# Side-chain swaps in a minibinder for a Wolinella succinogenes protein

The target is an N-acetyltransferase domain-containing protein from Wolinella succinogenes.

Target sequence: MFEISHATPGDSKEAVGLLREAMGEIAMTLTQESDEERILSALEEYFKNPSTRIGYPRVWLYREKDEILGAINLYLGDEAKRLDEAILESIRNRGKHLEALEVECEEGDLYIDSIAVSPKARGRGIAKKLIEHAYGEARRLGASQLSLVVDCDKIEVKEYYARLGFVTEGEKWLGGHLYYRMKKPLV

Starting minibinder, 63 residues: MELSEEERRLFLAVLDRLDREGYDPSKIRDIIFFFDENIVYVEVENGGRDVYFIFDIDELRKE

Predicted structure:
């Protein structure tokens, strides 16, 4: 039997290792690093800092017999600006400069920032269970909808979310790439 | 506020499932039925932390 629970600071290496793969090029923007070891180190610091958008209080882990097989990062769109300021402050503290992070979500959202499944456990429906956890979290938090963005080049991913009831609402430019904004209203 | 007969049966099935897996059914914090998605979402307190379970309704109906 599986369980889902909040990440703790002690989970940082495993959780960040999973989430890093899901972030792709966005990880370089969030950290302002280009070296993989430095990217991972910065993400671990963000994870351990509860004020950031990828801080451990906003990460849930899928576990089987204490083995971490998946992760989901969720945050309210209403908090996104504050959570981004924590990231910008961390960047400044490392002697780097970024004026602002691009807005990925909207007020009223519970935003699915990233979902990651361990390579050894793919094809077992773990991503779907993490998304279903987000249904419950959105209801508990009183969010109007779940939302996410999908790179326009990833048609199969867009079709997957469409089968789960997400609908395309609009488009966003993020990091020089066009993304579809998709949402699932919660009744 | 009143549960339907089906919701009541699903609720009892969830209680039995949690008990068999070693979780205290009296520690359920919340339970939400998502019939359109065919799931029951359950929050349980365990050892001072919250743990979440998701059960398929069709699987619960077999119990």
């Amino acid at each position: 039997m599986f369980e889902i629970s909040h990440a703790t600071p002690g989970d940082s290496k495993e959780a960040v290792g999973l989430l890093r793969e899901a972030m792709g090029e966005i990880a370089m923007t969030l950290t302002q690093e280009s070296d993989e070891e430095r990217i991972l180190s910065a993400l671990e610091e963000y994870f351990k800092n509860p004020s950031t958008r990828i801080g451990y209080p906003r990460v849930w882990l899928y576990r089987e017999k204490d083995e971490i097989l998946g992760a989901i990062n969720l945050y309210l769109g209403d908090e996104a600006k504050r959570l981004d300021e924590a990231i910008l402050e961390s960047i400044r503290n490392r002697g780097k400069h970024l004026e602002a992070l691009e807005v990925e979500c909207e007020e009223g959202d519970l935003y699915i920032d990233s979902i990651a499944v361990s390579p050894k456990a793919r094809g077992r429906g773990i991503a779907k269970k993490l998304i279903e956890h987000a249904y419950g979290e959105a209801r508990r938090l009183g969010a109007s909808q779940l939302s996410l963005v999908v790179d326009c080049d990833k048609i199969e991913v867009k079709e997957y979310y469409a089968r789960l009831g997400f609908v395309t609402e609009g488009e966003k430019w993020l990091g020089g790439h066009l993304y579809y904004r998709m949402k699932k209203p919660l009744v | 506020m009143e549960l339907s007969e089906e919701e009541r049966r699903l609720f009892l099935a969830v209680l039995d499932r949690l008990d068999r897996e070693g979780y205290d059914p009296s520690k359920i914090r919340d339970i939400i039925f998502f019939f359109d998605e065919n799931i029951v979402y359950v929050e349980v307190e365990n050892g001072g932390r919250d743990v979440y379970f998701i059960f398929d309704i069709d699987e619960l109906r077999k119990e």

Every structure and binding effect described here is a computer prediction, not a measurement.

## Step 1

What is the predicted net effect on binding when the starting binder receives F34->R, F53->Q and D56->I?

Prediction: A large net loss. Originally, strand residue F34 rests against target Y135, G136 and R139, F53 touches target M1 and E3, and D56 forms a salt bridge with target K129. The variant has no reliable docking position. Putting arginine beside R139 or removing the bridge could each hurt, but the swaps cannot be judged separately. The parent sequence, meaning the best design so far, stays.

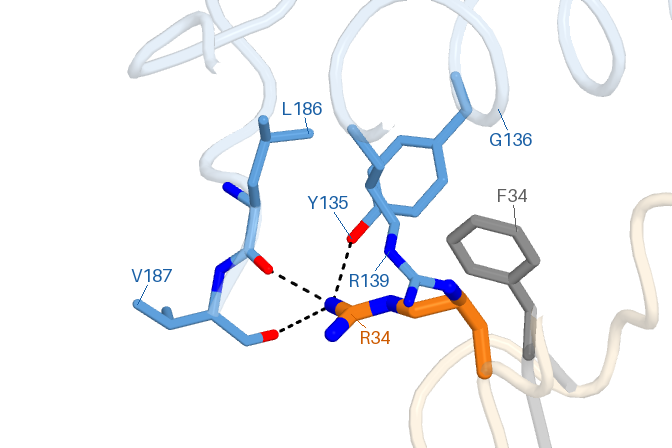
F34->R beside target Y135, G136 and R139, with the old side chain gray, the new one orange and target residues blue. Throughout, dashed lines are the polar contacts of just the one model drawn; the description keeps to bonds found in a majority of the models.

## Step 2

Suppose only predicted improvements are worth making. Does I32->T with E37->I and Y52->D qualify?

Prediction: It doesn't; binding falls sharply. In the parent sequence, I32 leans on target R139 and loop residue E37 pairs with target K184. Y52, in the third strand, makes a backbone hydrogen bond to target I4 and covers I4, W60 and H133. The model cannot place the variant with confidence, perhaps because it gives up both nonpolar surface and a charge pair.

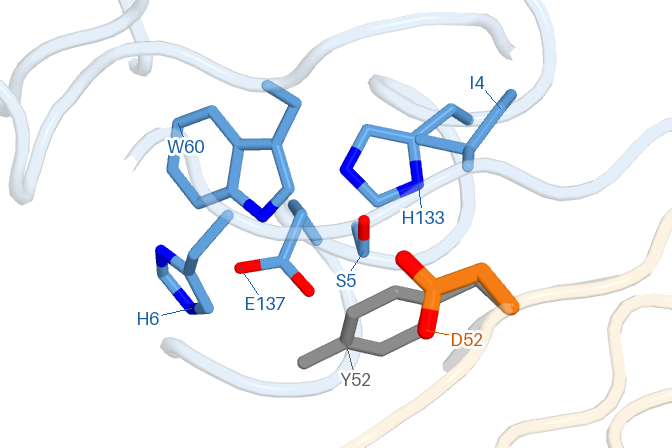
Y52->D near target I4, W60 and H133, with the variant overlaid on the earlier design's pose.

## Step 3

If you tried Y41->H, V51->F and Y52->M, what binding outcome would you expect?

Prediction: A steep decline. Y41, in the binder's second strand, lies against target H133 and G136 and hydrogen-bonds to E137, while V51 touches target E3. These swaps reshape both contacts and remove the ring at binder position 52. No trustworthy complex emerges, and the cause is unresolved.

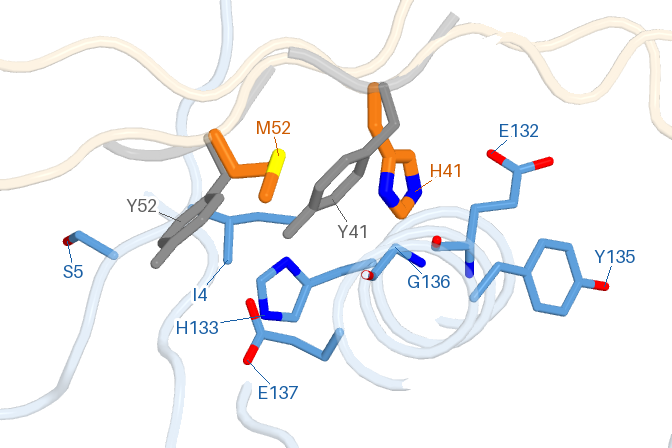
Y52->M and Y41->H near target I4, H133, G136 and E137, with the variant overlaid on the earlier design's pose.

## Step 4

Is E21->D neutral for predicted binding?

Prediction: Yes, about neutral. E21, in the binder's first helix, touches target M1, and the shorter aspartate does too. This contact apparently does not need glutamate's full length. The parent sequence keeps E21.

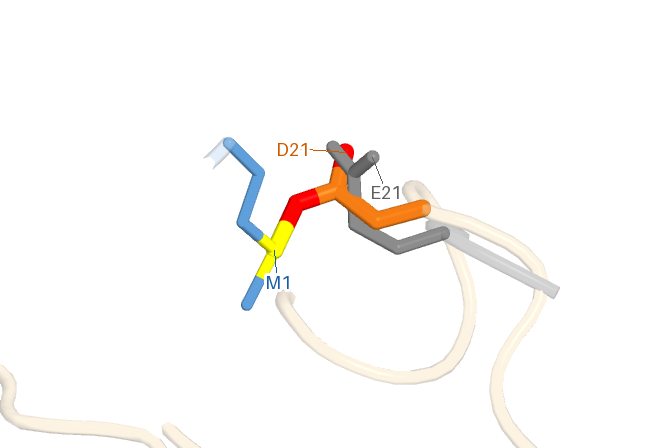
E21->D next to target M1.

## Step 5

What is the predicted net effect of Y41->H alone?

Prediction: A large net loss. Binder Y41 spans target H133 and G136 to reach E137, whereas the histidine variant finds no dependable pose. Histidine is shorter and lacks the hydroxyl, so it probably cannot provide the same packing and hydrogen bond together. This swap could by itself account for step 3.

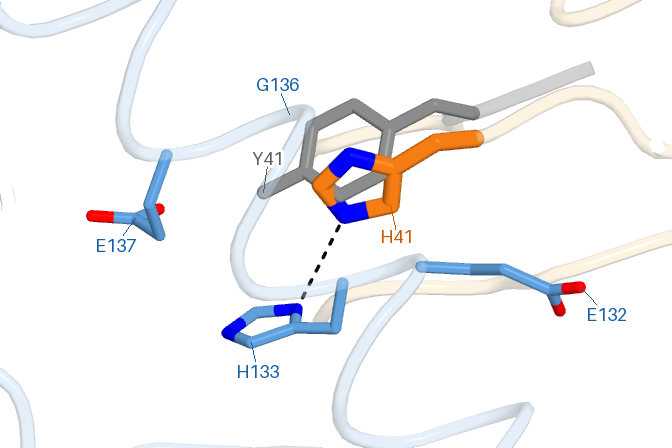
Y41->H beside target H133, G136 and E137.

## Step 6

Does L18->Q qualify as a predicted improvement?

Prediction: It doesn't; binding drops heavily. L18, in the binder's first helix, has no lasting contact with the target, yet with glutamine the docking becomes uncertain. Interface contacts do not explain this. The leucine may support the binder's own fold, a job that a polar amide does poorly.

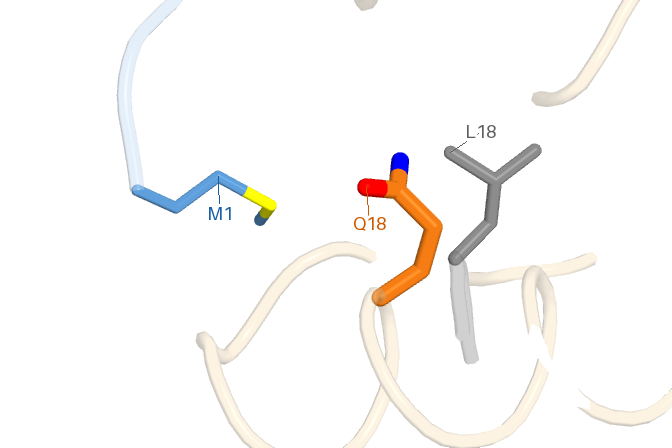
L18->Q, shown with target M1.

## Step 7

What would you expect for binding if you tried N46->R?

Prediction: An improvement. N46, in the binder's second strand, makes no consistent target contact. Arginine is longer and positively charged, and it forms a salt bridge with target E3, an acid already engaged by binder Y23 and R49. That added pairing likely explains the gain. R46 joins the parent sequence.

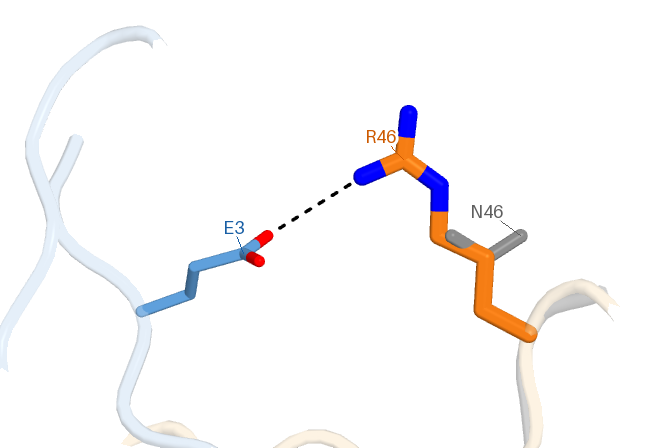
N46->R beside target E3.

## Step 8

Is the combination I32->L, F34->L and F53->Q neutral for predicted binding?

Prediction: No, it's beneficial. Binder position 32 shifts from target R139 to R140, and L34 keeps target Y135 and R139 while leaving G136. Q53 trades phenylalanine's packing on target M1, F2 and E3 for a hydrogen bond to the F2 backbone. Elsewhere, binder I54 loses touch with target K129, and binder F55 with target M1.

An amide suits an exposed backbone, and leucine suits the nonpolar stems of arginines, but no swap can claim the gain alone. All three are carried forward.

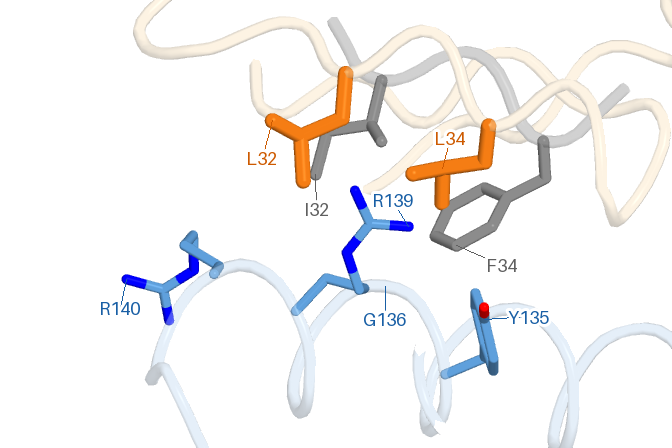
F34->L and I32->L against target Y135, G136, R139 and R140.

## Step 9

What is the predicted net effect when the parent sequence is altered by R46->A?

Prediction: A net loss. The salt bridge from binder R46 to target E3 disappears, and alanine makes no stable contact in its place. Arginine outperforms both alanine and asparagine here, which supports a role for its reach and charge. R46 stays.

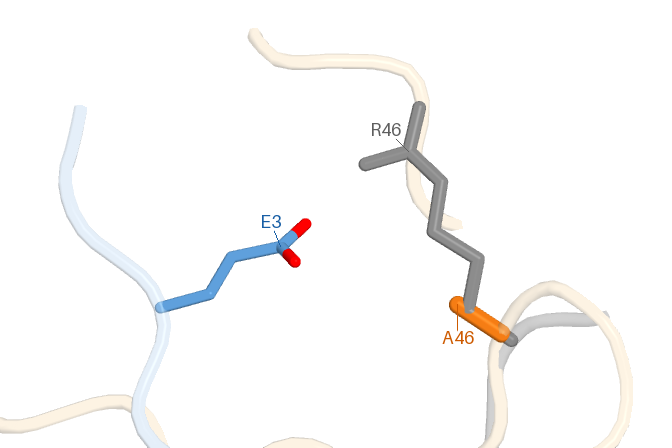
R46->A near target E3.

## Step 10

If only predicted gains count, does Y23->K with Q53->M and I54->W qualify?

Prediction: It doesn't; binding is far weaker. In the parent sequence, loop residue Y23 hydrogen-bonds to target E3, Q53 bonds to the target F2 backbone, and I54 sits against target E132 and H133. The variant cannot be docked convincingly. Methionine lacks the amide and tryptophan may crowd the target helix, though any of the swaps could be responsible.

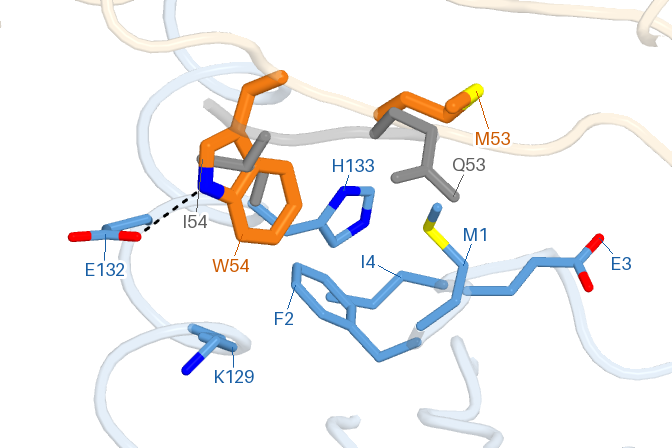
I54->W and Q53->M near target F2, E132 and H133.

## Step 11

What binding outcome would you anticipate from E21->N, Y52->F and Q53->N?

Prediction: A large decline. Binder N21 still touches target M1. F52 retains the backbone bond to target I4 and packing on I4 and H133, but exchanges W60 for E137. N53 keeps the bond to the target F2 backbone and touches M1, while binder I54 gains target F2 and binder F55 regains M1.

With so much preserved, the contacts do not clearly explain the drop. The shorter amide at binder position 53 might pull the strand out of place.

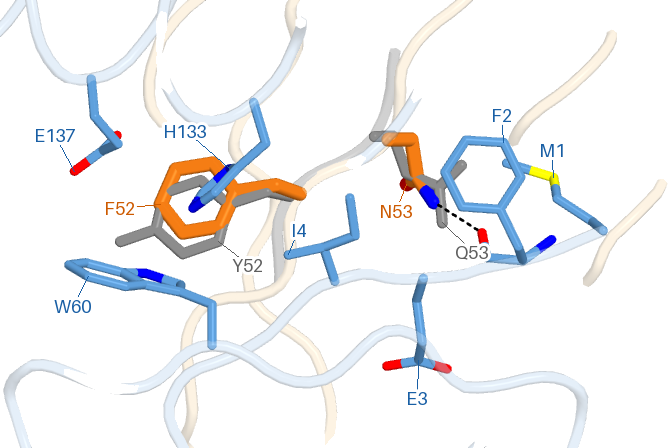
Y52->F and Q53->N near target F2, I4, W60 and H133.

## Step 12

Is D36->E a neutral swap in the predictions?

Prediction: Yes, essentially neutral. D36, in a binder loop, only grazes target V187, and glutamate holds no steady contact. Elsewhere, binder L32 touches target R139, binder E37 forms a salt bridge with it, and binder I39 meets target Y135. These additions bring no clear benefit, and the parent sequence keeps D36.

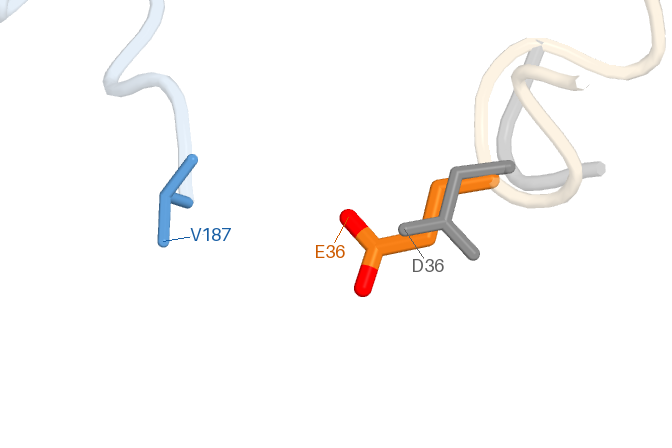
D36->E near target V187.

## Step 13

What net effect on binding is predicted for I54->R?

Prediction: A large net loss. I54, in the binder's third strand, fits against target E132 and H133. Arginine might seem a natural partner for E132, but the variant has no credible bound pose. The site probably favors a compact nonpolar side chain, and nearby target K129 may repel a positive charge.

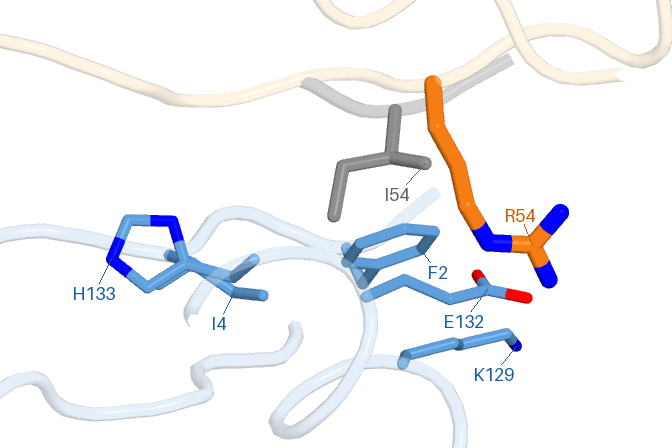
I54->R among target K129, E132 and H133.

## Step 14

Would R17->V qualify on a budget reserved for predicted improvements?

Prediction: It qualifies; binding goes up. R17, in the binder's first helix, has no persistent target contact. Valine just brushes target M1, and binder F55 returns to packing on M1. A small nonpolar residue may help the methionine settle, although the direct contact is too faint for a firm explanation. V17 enters the parent sequence.

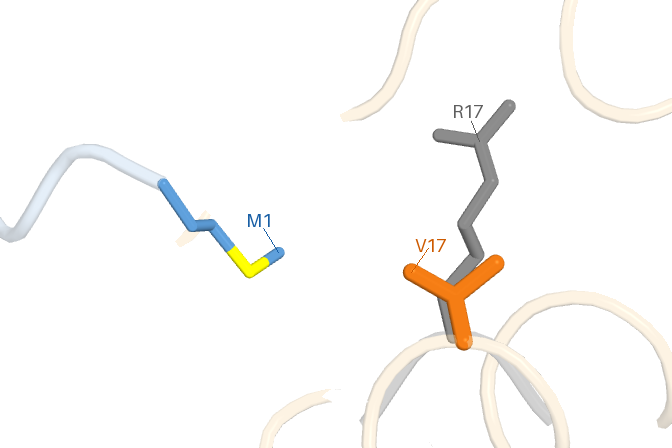
R17->V near target M1.

## Step 15

If you tried D30->E, R46->W and Y52->F, what would you expect for binding?

Prediction: A steep decline. Binder position 30 goes from skimming target R140 to resting on it, and F52 preserves the tyrosine's contacts. W46, however, scarcely reaches target E3 and cannot form a salt bridge. Binder D36, which in the current parent sequence hydrogen-bonds to target Y135 and pairs with R139, loses both links.

New contacts from binder L32, I39 and I54 to target R139, Y135 and K129, respectively, do not compensate. Losing R46 is a plausible contributor, given step 9.

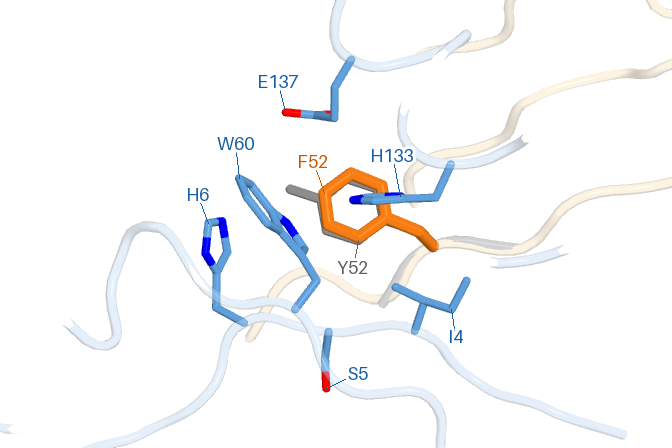
Y52->F beside target I4, W60 and H133.

## Step 16

Taken together, are E21->N, D36->E and Y52->F neutral for predicted binding?

Prediction: No, they're beneficial. Binder N21 stays on target M1. Like the aspartate before it, E36 hydrogen-bonds to target Y135, touches Y135 and V187, and pairs with R139. F52 keeps the backbone bond to target I4 and covers I4, W60 and H133.

The unchanged contacts leave the gain unexplained. Each swap has already appeared in a neutral or losing variant, so the surrounding sequence seems to matter. All three are carried forward.

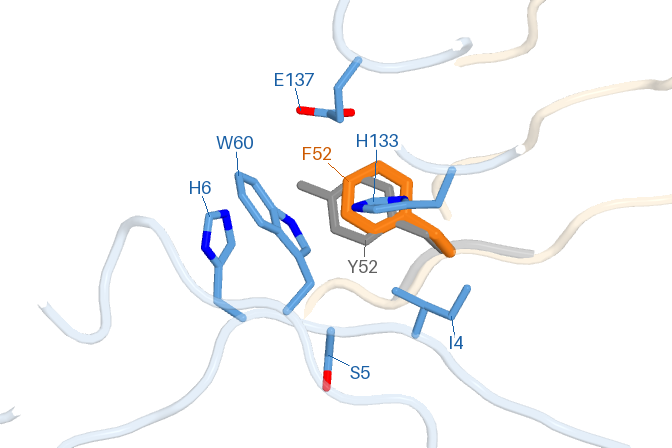
Y52->F with target I4, W60 and H133.

## Step 17

What is the predicted net effect of giving the parent sequence E36->Y, E37->Q and I54->V?

Prediction: A large net loss. Binder E36 and E37 pair with target R139 and K184, respectively, and both touch Y135. The swaps remove both negative charges and shorten binder I54 where it meets target E132 and H133. No reliable complex forms in the model. Lost charge pairing is a reasonable suspect, but the valine may also contribute.

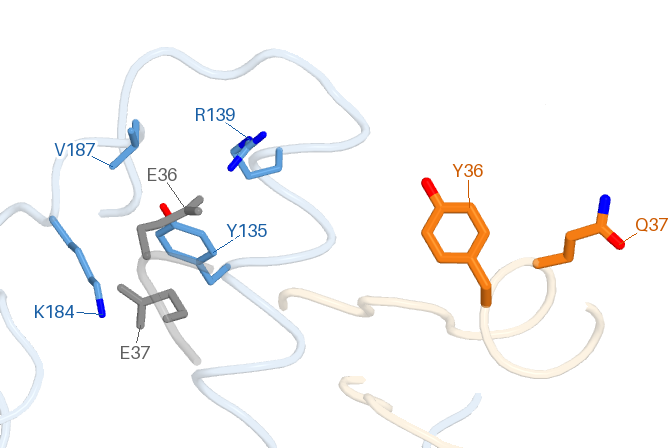
E36->Y and E37->Q near target Y135, R139 and K184, with the variant overlaid on the earlier design's pose.

## Step 18

Does N21->I with Y41->F and F55->L qualify as a predicted gain?

Prediction: It doesn't; binding falls a long way. Binder N21 and F55 both touch target M1, while Y41 now hydrogen-bonds to target H133 and E137. The variant's placement is uncertain. Phenylalanine lacks the hydroxyl those bonds presumably use, which fits step 5, but the swaps around M1 could matter too.

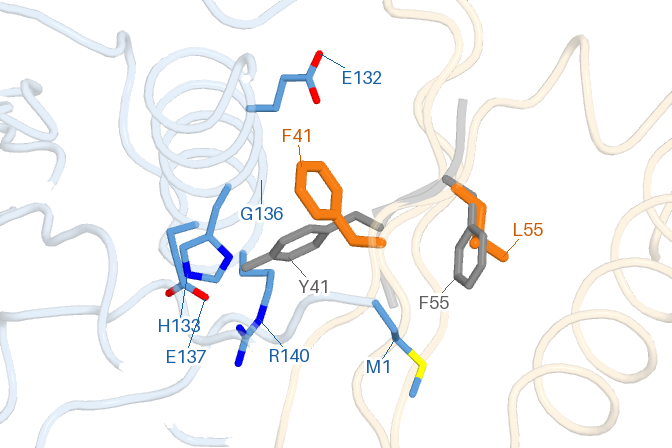
Y41->F and F55->L near target M1, H133 and E137.

## The final design and what the target favors

The best design comes from step 16 and carries R17->V, E21->N, I32->L, F34->L, D36->E, N46->R, Y52->F and F53->Q. It is predicted to bind far better than the starting binder, with a confidently modelled interface.

Final sequence: MELSEEERRLFLAVLDVLDRNGYDPSKIRDILFLFEENIVYVEVERGGRDVFQIFDIDELRKE

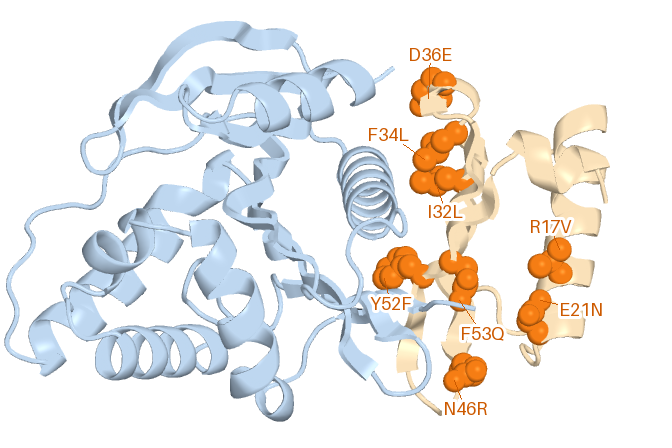
The final complex, with the target pale blue, the binder pale orange and side chains that differ from the start as orange spheres.

Along the target's N-terminal stretch, the predictions favor a binder strand that pairs with the I4 backbone, with an aromatic ring at position 52 covering target I4, W60 and H133. Target E3 is best met by binder R46, alongside R49 and Y23. Binder Q53 supplies an amide for the target F2 backbone, and binder N21 and F55 rest on target M1.

On the target helix, the predictions favor binder Y41 for hydrogen bonds to H133 and E137, and binder I54 against E132 and H133. The best design also sets leucines 32 and 34 against target R140, Y135 and R139, and glutamates 36 and 37 opposite target R139 and K184, though these choices are supported only in combination.

The clearest swaps to avoid, each predicted to weaken binding on its own, are Y41->H, I54->R, R46->A and L18->Q. The last is a reminder that a binder residue can matter without touching the target.